The target was a head decoration protein from Vibrio, and the sequence used may represent just one domain of it. The site addressed by the binder, a nanobody (VHH), consisted mostly of loops mixing acidic and hydrophobic side chains, together with charged residues from helix and strand.

Target sequence: MPEVFNQPGRVSAHLISEMKGVSKDNIVLTGGNFVSGEVLGLSADGTKYVKLDLDDAALFGAEAKAVLFGDVDATAADKNGLAHTRVCAVRADKLVWPDGITDPRKAEFIAELVALNVIPR

Starting nanobody: QVQLQESGGGLVQAGGSLRLSCAASGRTFSLKNMAWFRQTPGKEREFVAAISLSGGKTLYADSVKGRLTISRGNAKNTVSLQMNVLKPDDTAVYYCAARERPLVNIWDYWGQGTQVTVSS

The two are predicted to dock like this:
Amino acid sequence: MPEVFNQPGRVSAHLISEMKGVSKDNIVLTGGNFVSGEVLGLSADGTKYVKLDLDDAALFGAEAKAVLFGDVDATAADKNGLAHTRVCAVRADKLVWPDGITDPRKAEFIAELVALNVIPR
Amino acid sequence: QVQLQESGGGLVQAGGSLRLSCAASGRTFSLKNMAWFRQTPGKEREFVAAISLSGGKTLYADSVKGRLTISRGNAKNTVSLQMNVLKPDDTAVYYCAARERPLVNIWDYWGQGTQVTVSS
């Protein structure tokens, strides 16, 4: 049975527990400067992680799919990163959201993270 | 409860142009996005372009940027794909798709496809 541990430090300030070796994926980020704890969506083809798009007209990035571990600046070019994609608990108050997000929209995205077994508390 | 009908396919010489149209009918009030996909024999269906019906945002596959343009049509819940500077590699069956939510790789409704053939 895998053990769950809190990881210390600024980069993991949002992390409460995780199933080690299973909860994170290596990912490709695109289209912005990202910080640790940021809630991520997916690109249209599902191969890259992007900023959440709050717009009613969104074509992609409108579903929460991961929580970023570590800062990554993918403004000028795509960058590799690490993200929580399943089976972990995170502090809800340490998640990073797009500017202007409302509490009802946060609740929708949080429900999507719960469906992945990424549990905000 | 939504039907999609493509039109405008055909044979065109390399470097030429073609315009595809897709009309959605039935219970269309909940549709959010429409898109074009294409498929050649022996390959998986490939995303071409998408458009949001409410805001007009567009997205293109890298392979078609600058040559293909998706736009809203004149009729309700109609989209067009203007195809310019066509290459033999653009030969495929083009499918219209539509969805109620922008979920990754999930499209709720599909047309039957229209053949586009680009001759050298």
């Amino acid at each position: 049975m895998p053990e769950v541990f809190n990881q210390p430090g600024r980069v993991s300030a949002h992390l409460i527990s995780e199933m080690k070796g299973v909860s994170k994926d290596n990912i490709v980020l695109t289209g912005g400067n990202f910080v640790s704890g940021e809630v991520l969506g997916l690109s249209a083809d599902g191969t890259k992680y992007v900023k959440l798009d709050l717009d009613d007209a969104a074509l992609f990035g409108a579903e929460a799919k991961a929580v970023l571990f570590g800062d990554v600046d993918a403004t000028a070019a795509d960058k590799n990163g690490l993200a929580h994609t399943r089976v972990c608990a995170v502090r809800a108050d340490k998640l990073v959201w797009p500017d202007g997000i409302t509490d009802p929209r946060k609740a929708e995205f949080i429900a999507e993270l719960v469906a992945l077994n990424v549990i905000p508390r | 409860q939504v039907q999609l009908q493509e039109s405008g396919g055909g044979l065109v010489q390399a470097g030429g142009s073609l315009r595809l149209s897709c009309a959605a009918s039935g219970r269309t009030f909940s549709l959010k996005n429409m898109a074009w996909f294409r498929q050649t024999p022996g390959k998986e269906r490939e995303f071409v372009a998408a458009i949001s019906l409410s805001g007009g945002k567009t997205l293109y596959a890298d392979s078609v940027k600058g040559r293909l343009t998706i736009s809203r049509g004149n009729a309700k819940n109609t989209v067009s794909l203007q195809m310019n500077v066509l290459k033999p590699d653009d030969t495929a069956v083009y499918y219209c798709a539509a969805r109620e939510r922008p979920l990754v790789n999930i499209w709720d409704y599909w047309g039957q496809g229209t053949q586009v053939t680009v001759s050298s």

All structures and binding effects described here were computed, and experiments might show otherwise. At each step, a script introduced mutations into the template, meaning the best design up to that point, and the result was compared with it. Residues are numbered sequentially along each chain, not by an antibody scheme.

## Step 1: S54F and R99Y

Predicted binding was weaker with S54F in CDR2 and R99Y in CDR3. The binder's Arg99 had formed a hydrogen bond to the backbone of target Leu59, while its Ser54 only grazed target Asp56 and Ala57. The mutant could not be placed reliably on the target, so the cause remained open, and the starting design stayed as the template.

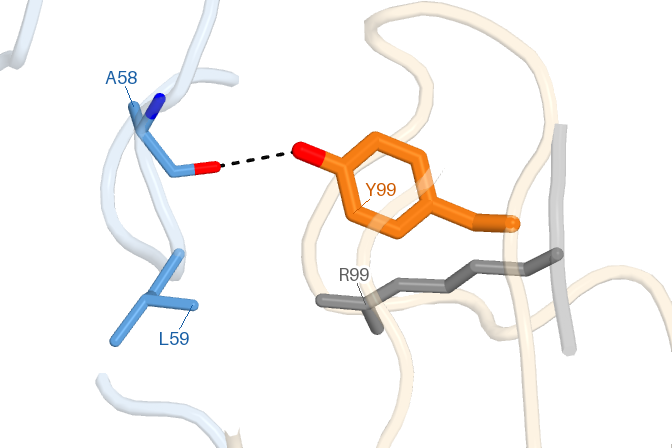
R99Y near target Ala58 and Leu59, with the old side chain in gray, the new one in orange and target residues in blue. In every panel, a dashed line is a polar contact in that particular model; the text goes by what most predictions agree on, which may be fewer bonds.

## Step 2: I51Y and L103R

I51Y and L103R were together predicted to improve binding, and both entered the template. The binder's Tyr51, like the isoleucine before it, hardly met target Leu59, and its Arg103 rested against target Glu63 as the leucine had. A positive charge may suit this acidic surface, but the unchanged contacts did not explain the gain or single out either mutation.

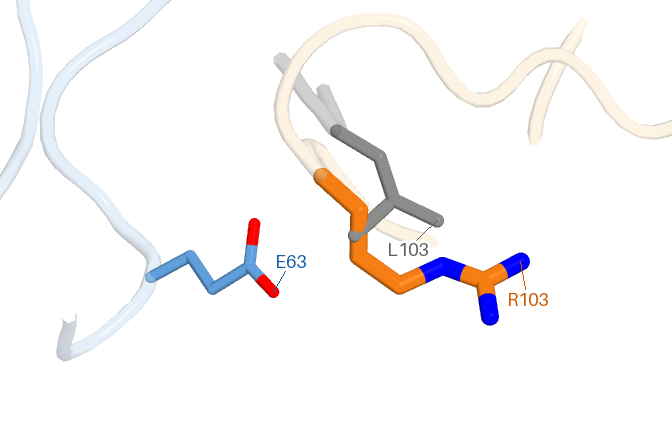
L103R beside target Glu63.

## Step 3: T58Q and L59V

The CDR2 pair T58Q and L59V was expected to hurt and was discarded. Binder position 58 stayed at the fringe of the interface, while Val59 kept the leucine's contact with target Ala44 and added target Leu59 and Phe60. Elsewhere, binder Lys57 gained a salt bridge to target Asp53, but binder Lys32 lost one to target Asp56, and binder Pro102 left target Ala58 and Ala62. These losses may have outweighed the gains.

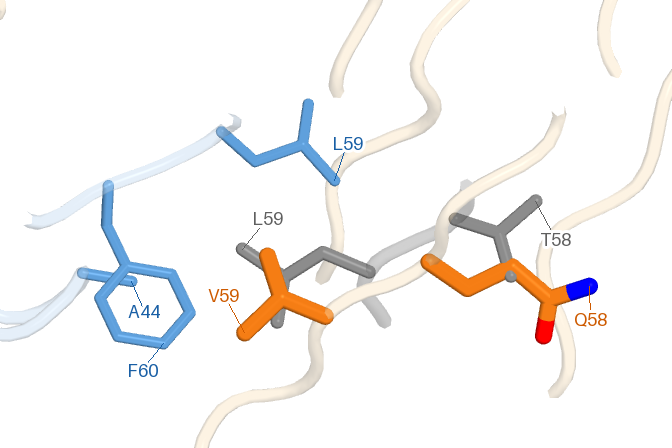
L59V and T58Q with target Ala44, Leu59 and Phe60.

## Step 4: S54F, P102R and R103Y

With S54F, P102R and R103Y, predicted binding was far weaker, and none was kept. In the template, Ser54 made little contact, but Pro102 lay against target Asp56, Ala58 and Ala62, and Arg103 against target Glu63. Replacing both CDR3 residues plausibly unseated the loop, although no dependable model of the complex emerged to show it.

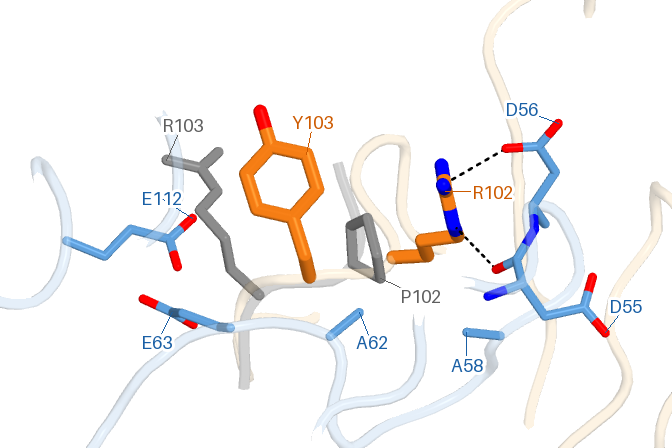
P102R and R103Y near target Asp56, Ala58, Ala62 and Glu63.

## Step 5: S52N, P102S and R103Y

S52N, P102S and R103Y were predicted to impair binding severely, so the template stood. Besides the same CDR3 pair, this step replaced binder Ser52, which had hydrogen-bonded to the backbone of target Ala57 and touched target Leu59. The binding geometry was again too uncertain to interpret, and no single mutation could be blamed.

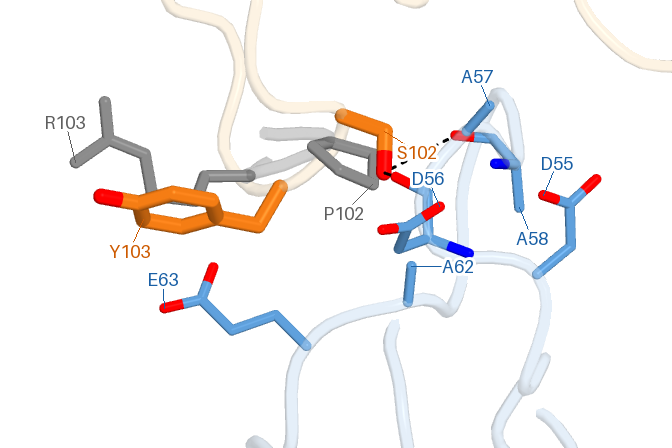
P102S and R103Y near target Asp56, Ala57, Ala58, Ala62 and Glu63.

## Step 6: S52Q

Predicted binding was stronger with S52Q alone, which was carried forward. The binder's Gln52 preserved the serine's hydrogen bond to the backbone of target Ala57 and its contact with target Leu59. It added a hydrogen bond to target Asp55 and packing against target Ala57, which binder Pro102 now also met. The longer side chain probably let its amide reach the aspartate without giving up the backbone.

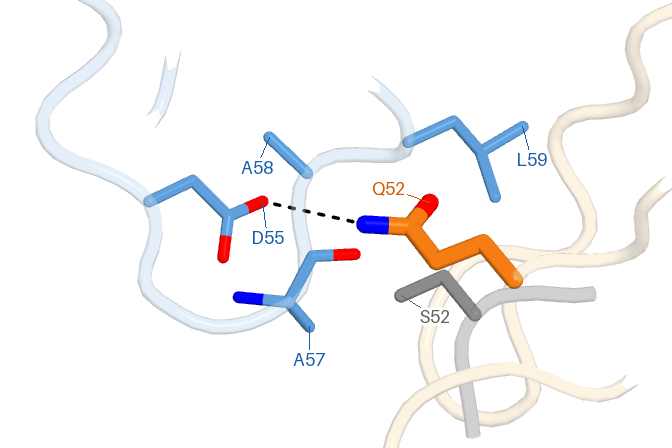
S52Q with target Asp55, Ala57, Ala58 and Leu59.

## Step 7: T58I and V104I

The combination of T58I and V104I was expected to hurt and was not adopted. Binder position 58 only skimmed target Leu59 with either side chain. The binder's Ile104 still leaned on target Leu42, but the hydrogen bond from its backbone to target Glu63 was gone. A larger branched side chain may have displaced the main chain, though the two mutations could not be separated.

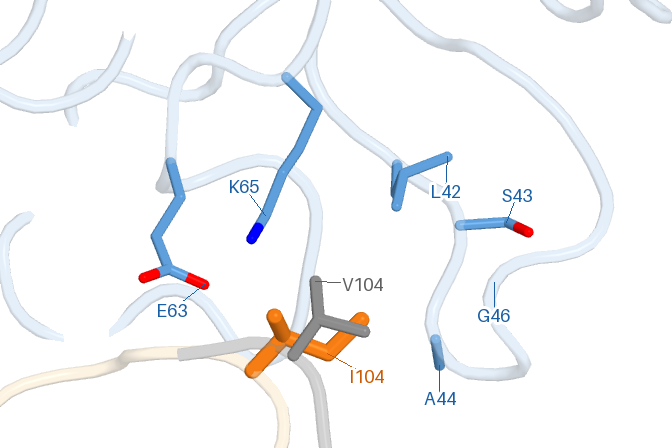
V104I among target Leu42, Gly46, Glu63 and Lys65.

## Step 8: Q52S and R103L

Restoring two starting residues with Q52S and R103L weakened predicted binding, so the template kept Gln52 and Arg103. The binder's Leu103 still contacted target Glu63, but its Ser52 lacked the hydrogen bond to target Asp55. Binder Lys32 and Asn33 also lost contacts with target Ala57, as did binder Pro102 with target Asp56. New interactions, including salt bridges from binder Lys57 to target Asp53 and Asp55, apparently did not compensate.

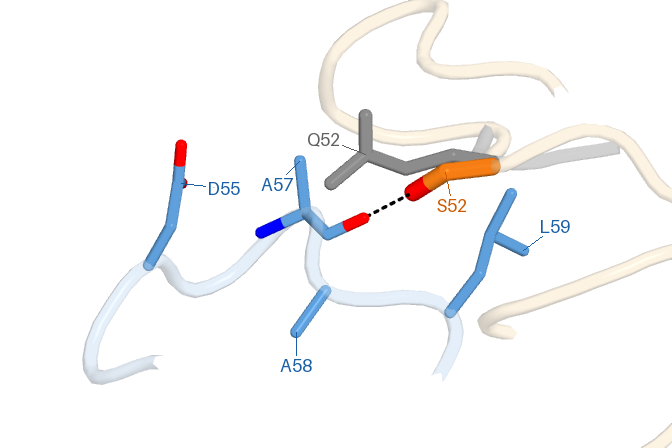
Q52S with target Asp55, Ala57, Ala58 and Leu59.

## Step 9: L59F and R103Y

L59F and R103Y left predicted binding about the same, and the template was retained. The binder's Phe59 reached beyond target Ala44 to Ser43, Asp45 and Phe60, and its Tyr103 stayed against target Glu63. Binder Phe47 and Ala50 gained packing too. However, hydrogen bonds from binder Asn33 to the target Ala57 backbone and from binder Gln52 to target Asp55 disappeared, suggesting an even trade of polar contacts for packing.

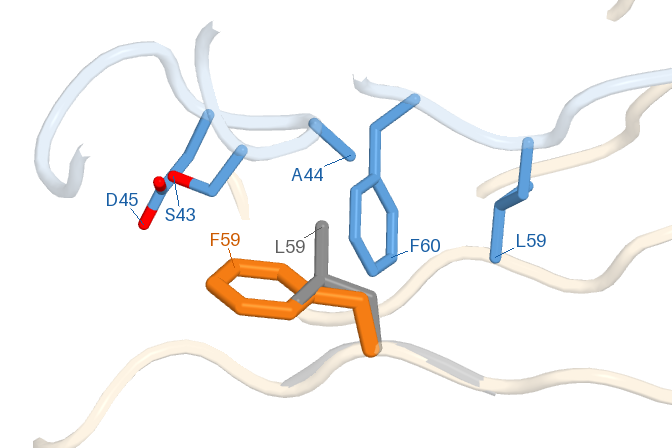
L59F with target Ser43, Ala44, Asp45 and Phe60, with the old binder laid onto the new pose.

## Step 10: T58I

On its own, T58I was predicted to impair binding and was dropped. Neither side chain did more than brush target Leu59, and binder Arg103 even gained a salt bridge to target Glu112. The contacts therefore offered no explanation, but the result suggested that T58I could have contributed to the loss in step 7.

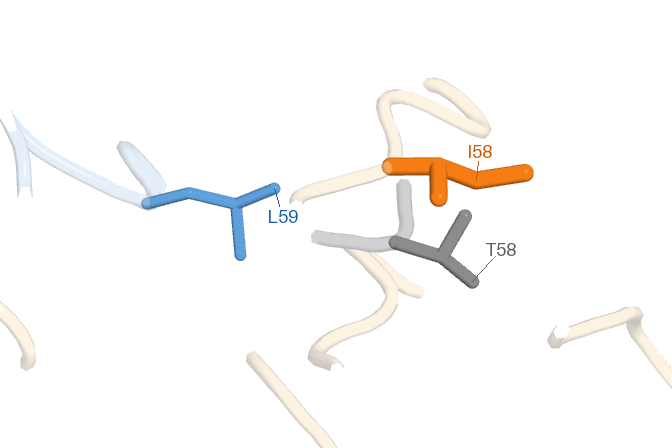
T58I near target Leu59.

## Step 11: R103P

R103P was expected to hurt greatly, and the template kept its arginine. Where that residue had packed against target Glu63, proline made only glancing contact with target Ala62, Glu63, Arg105 and Glu112. The neighbouring binder residue Val104 also came away from target Leu42. Proline removes a long, charged side chain and restricts the backbone, either of which could have disturbed CDR3.

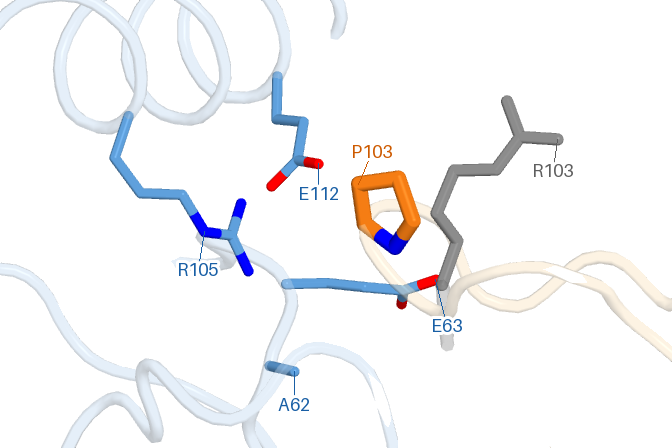
R103P with target Ala62, Glu63, Arg105 and Glu112, with the old binder superimposed on the new pose.

## Step 12: S54R and V104Y

S54R and V104Y strengthened predicted binding, and both joined the template. The binder's Arg54 formed a salt bridge with target Asp56, where serine had offered little. Its Tyr104 retained the valine's contact with target Leu42 and the backbone hydrogen bond to target Glu63. It also extended over target Asp45 and Gly46 and hydrogen-bonded to the backbone of that aspartate, as a ring tipped with a hydroxyl is suited to do. Either mutation could have contributed, and the gain came despite binder Pro102 leaving target Ala58.

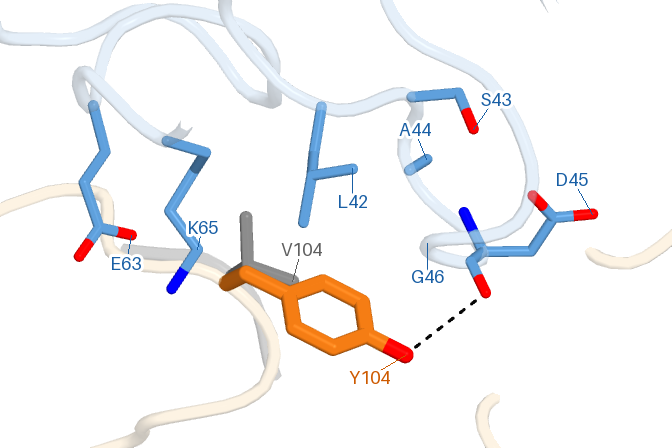
V104Y with target Leu42, Asp45, Gly46 and Glu63.

## Step 13: P102S

Predicted binding was weaker after P102S, which was not retained. Proline had lain against target Asp56, Ala57 and Ala62. Serine instead made a main-chain hydrogen bond with target Asp56, and both touched target Ala58 and bonded to its backbone. Although binder Arg101 gained a salt bridge to target Glu108, binder Lys32 and Arg54 lost theirs to target Asp56, and binder Gln52 lost its bond to target Asp55. The local gains thus seemed to cost more across the wider interface.

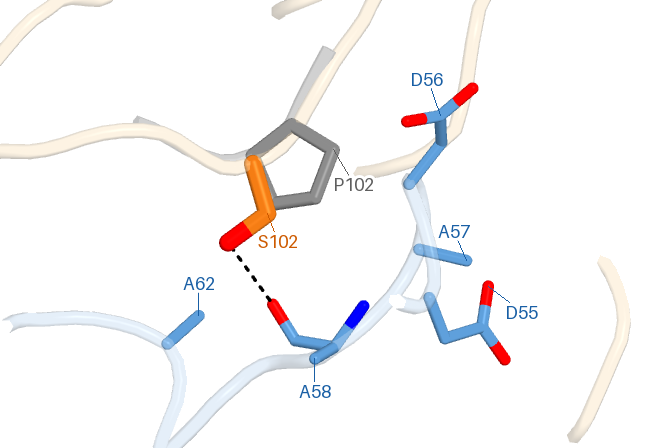
P102S with target Asp56, Ala57, Ala58 and Ala62, with the old binder laid onto the new pose.

## Step 14: R103Y

Introduced alone, R103Y was predicted to impair binding sharply and was rejected. Tyrosine gave up the packing against target Glu63 and scarcely reached target Arg105 and Glu108. Both neighbours in the binder suffered: Arg101 lost its salt bridge to target Glu112, and Tyr104 lost its hold on target Leu42 and Glu63. The same mutation had been tolerated in step 9, alongside L59F and with valine at binder position 104, so its cost appeared to depend on context.

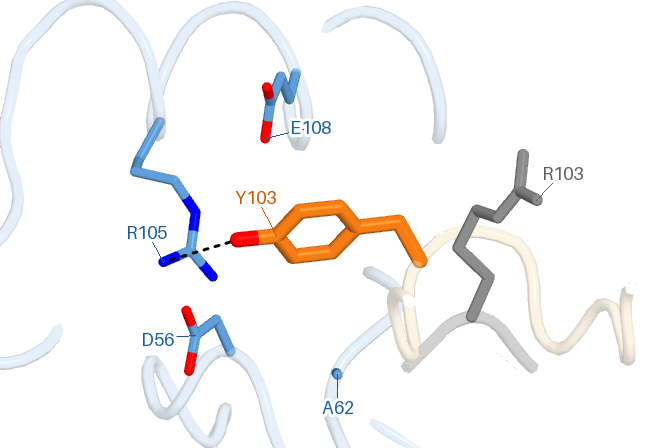
R103Y with target Asp56, Ala62, Arg105 and Glu108, with the old binder superimposed on the new pose.

## Step 15: Y51E and Y104E

Y51E together with Y104E was expected to hurt, leaving the template unchanged. Binder position 51 remained peripheral. The binder's Glu104 kept the backbone hydrogen bond to target Glu63 but none of the tyrosine's contacts with target Leu42, Asp45 and Gly46. Binder Arg101 and Arg103 also parted from target Glu112 and Glu63, respectively. Lost aromatic packing and repulsion from an acidic surface were both plausible causes.

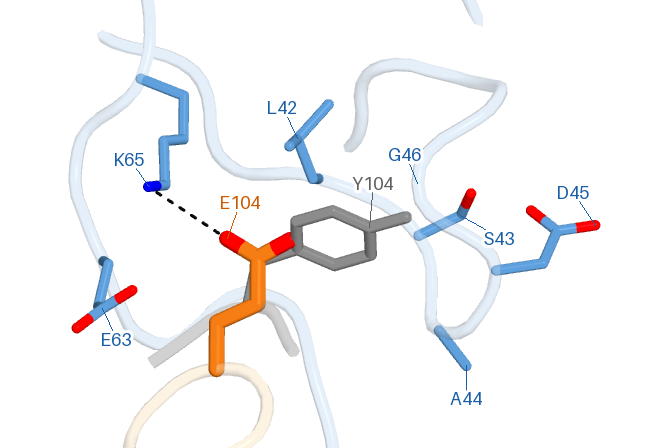
Y104E with target Leu42, Asp45, Gly46 and Glu63.

## Step 16: R54S, G55K and P102Y

R54S, G55K and P102Y were jointly predicted to improve binding, and all were kept. The salt bridge from binder position 54 to target Asp56 vanished, while binder Lys55 formed one with target Asp55, where glycine had made no lasting contact. In place of the proline's contacts with target Asp56, Ala57 and Ala62, binder Tyr102 spread across target Ala58, Leu59, Phe60, Ala62 and Glu63 and made a main-chain hydrogen bond with target Asp56. Binder Arg101 gained contacts with target Asp56 and Glu108, while binder Arg99 lost its bond to the target Leu59 backbone. Serine at binder position 102 had produced the same main-chain bond and Arg101 contacts without benefit, so the ring's packing or the new lysine seemed likelier sources of the gain.

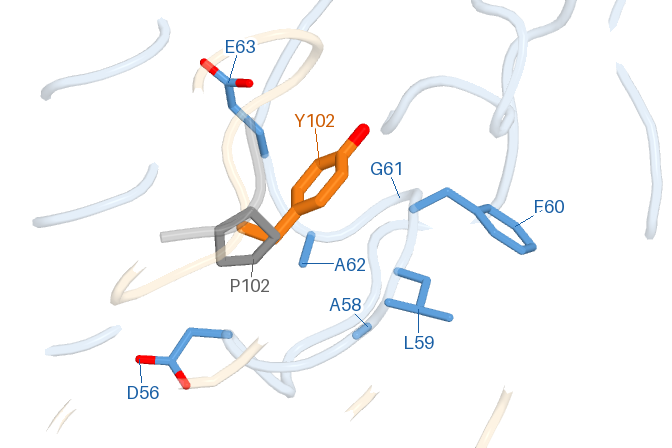
P102Y with target Asp56, Ala58, Leu59, Phe60, Ala62 and Glu63.

## The resulting design and the target's preferences

The best design came from step 16 and carried I51Y, S52Q, G55K, P102Y, L103R and V104Y. Its predicted binding was far stronger than that of the starting nanobody, and its interface was modelled with confidence.

Final nanobody: QVQLQESGGGLVQAGGSLRLSCAASGRTFSLKNMAWFRQTPGKEREFVAAYQLSKGKTLYADSVKGRLTISRGNAKNTVSLQMNVLKPDDTAVYYCAARERYRYNIWDYWGQGTQVTVSS

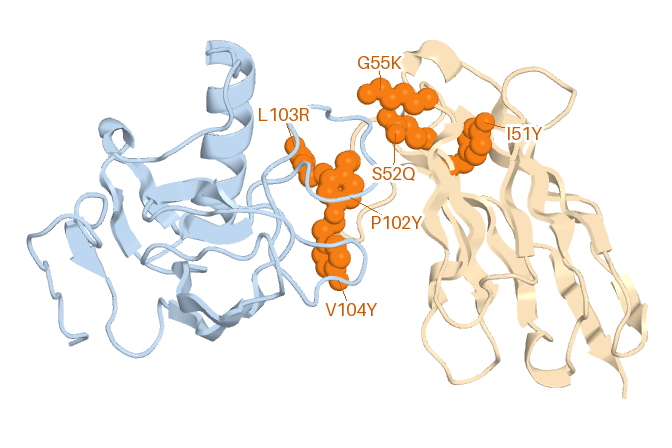
The whole final complex, with the target in pale blue, the binder in pale orange and side chains that differ from the start as orange spheres.

The predictions favored a binder that met the target loop from Asp55 to Glu63 with positive charges, hydrogen bonds and broad packing. In CDR1 and CDR2, this meant Lys32 and Lys55 opposite target Asp56 and Asp55, and the amide-bearing Asn33 and Gln52 at the backbone of target Ala57, with glutamine long enough to reach target Asp55 as well. In CDR3, they favored Arg101 and Arg103 facing target Glu108 and Glu112, Tyr102 covering the hydrophobic part of the target loop, and Tyr104 spanning target Leu42, Asp45 and Gly46. Of these choices, Gln52 and Arg103 had support from single mutations, whereas both tyrosines and Lys55 arrived with other changes.

The predictions disfavored proline at binder position 103, tyrosine there in most settings, serine at 102, isoleucine in place of Thr58, and the pair of glutamates at 51 and 104. More generally, they favored new contacts that left the polar network around target Asp55, Asp56 and Ala57 largely intact and kept CDR3 seated against target Leu42 and Glu63.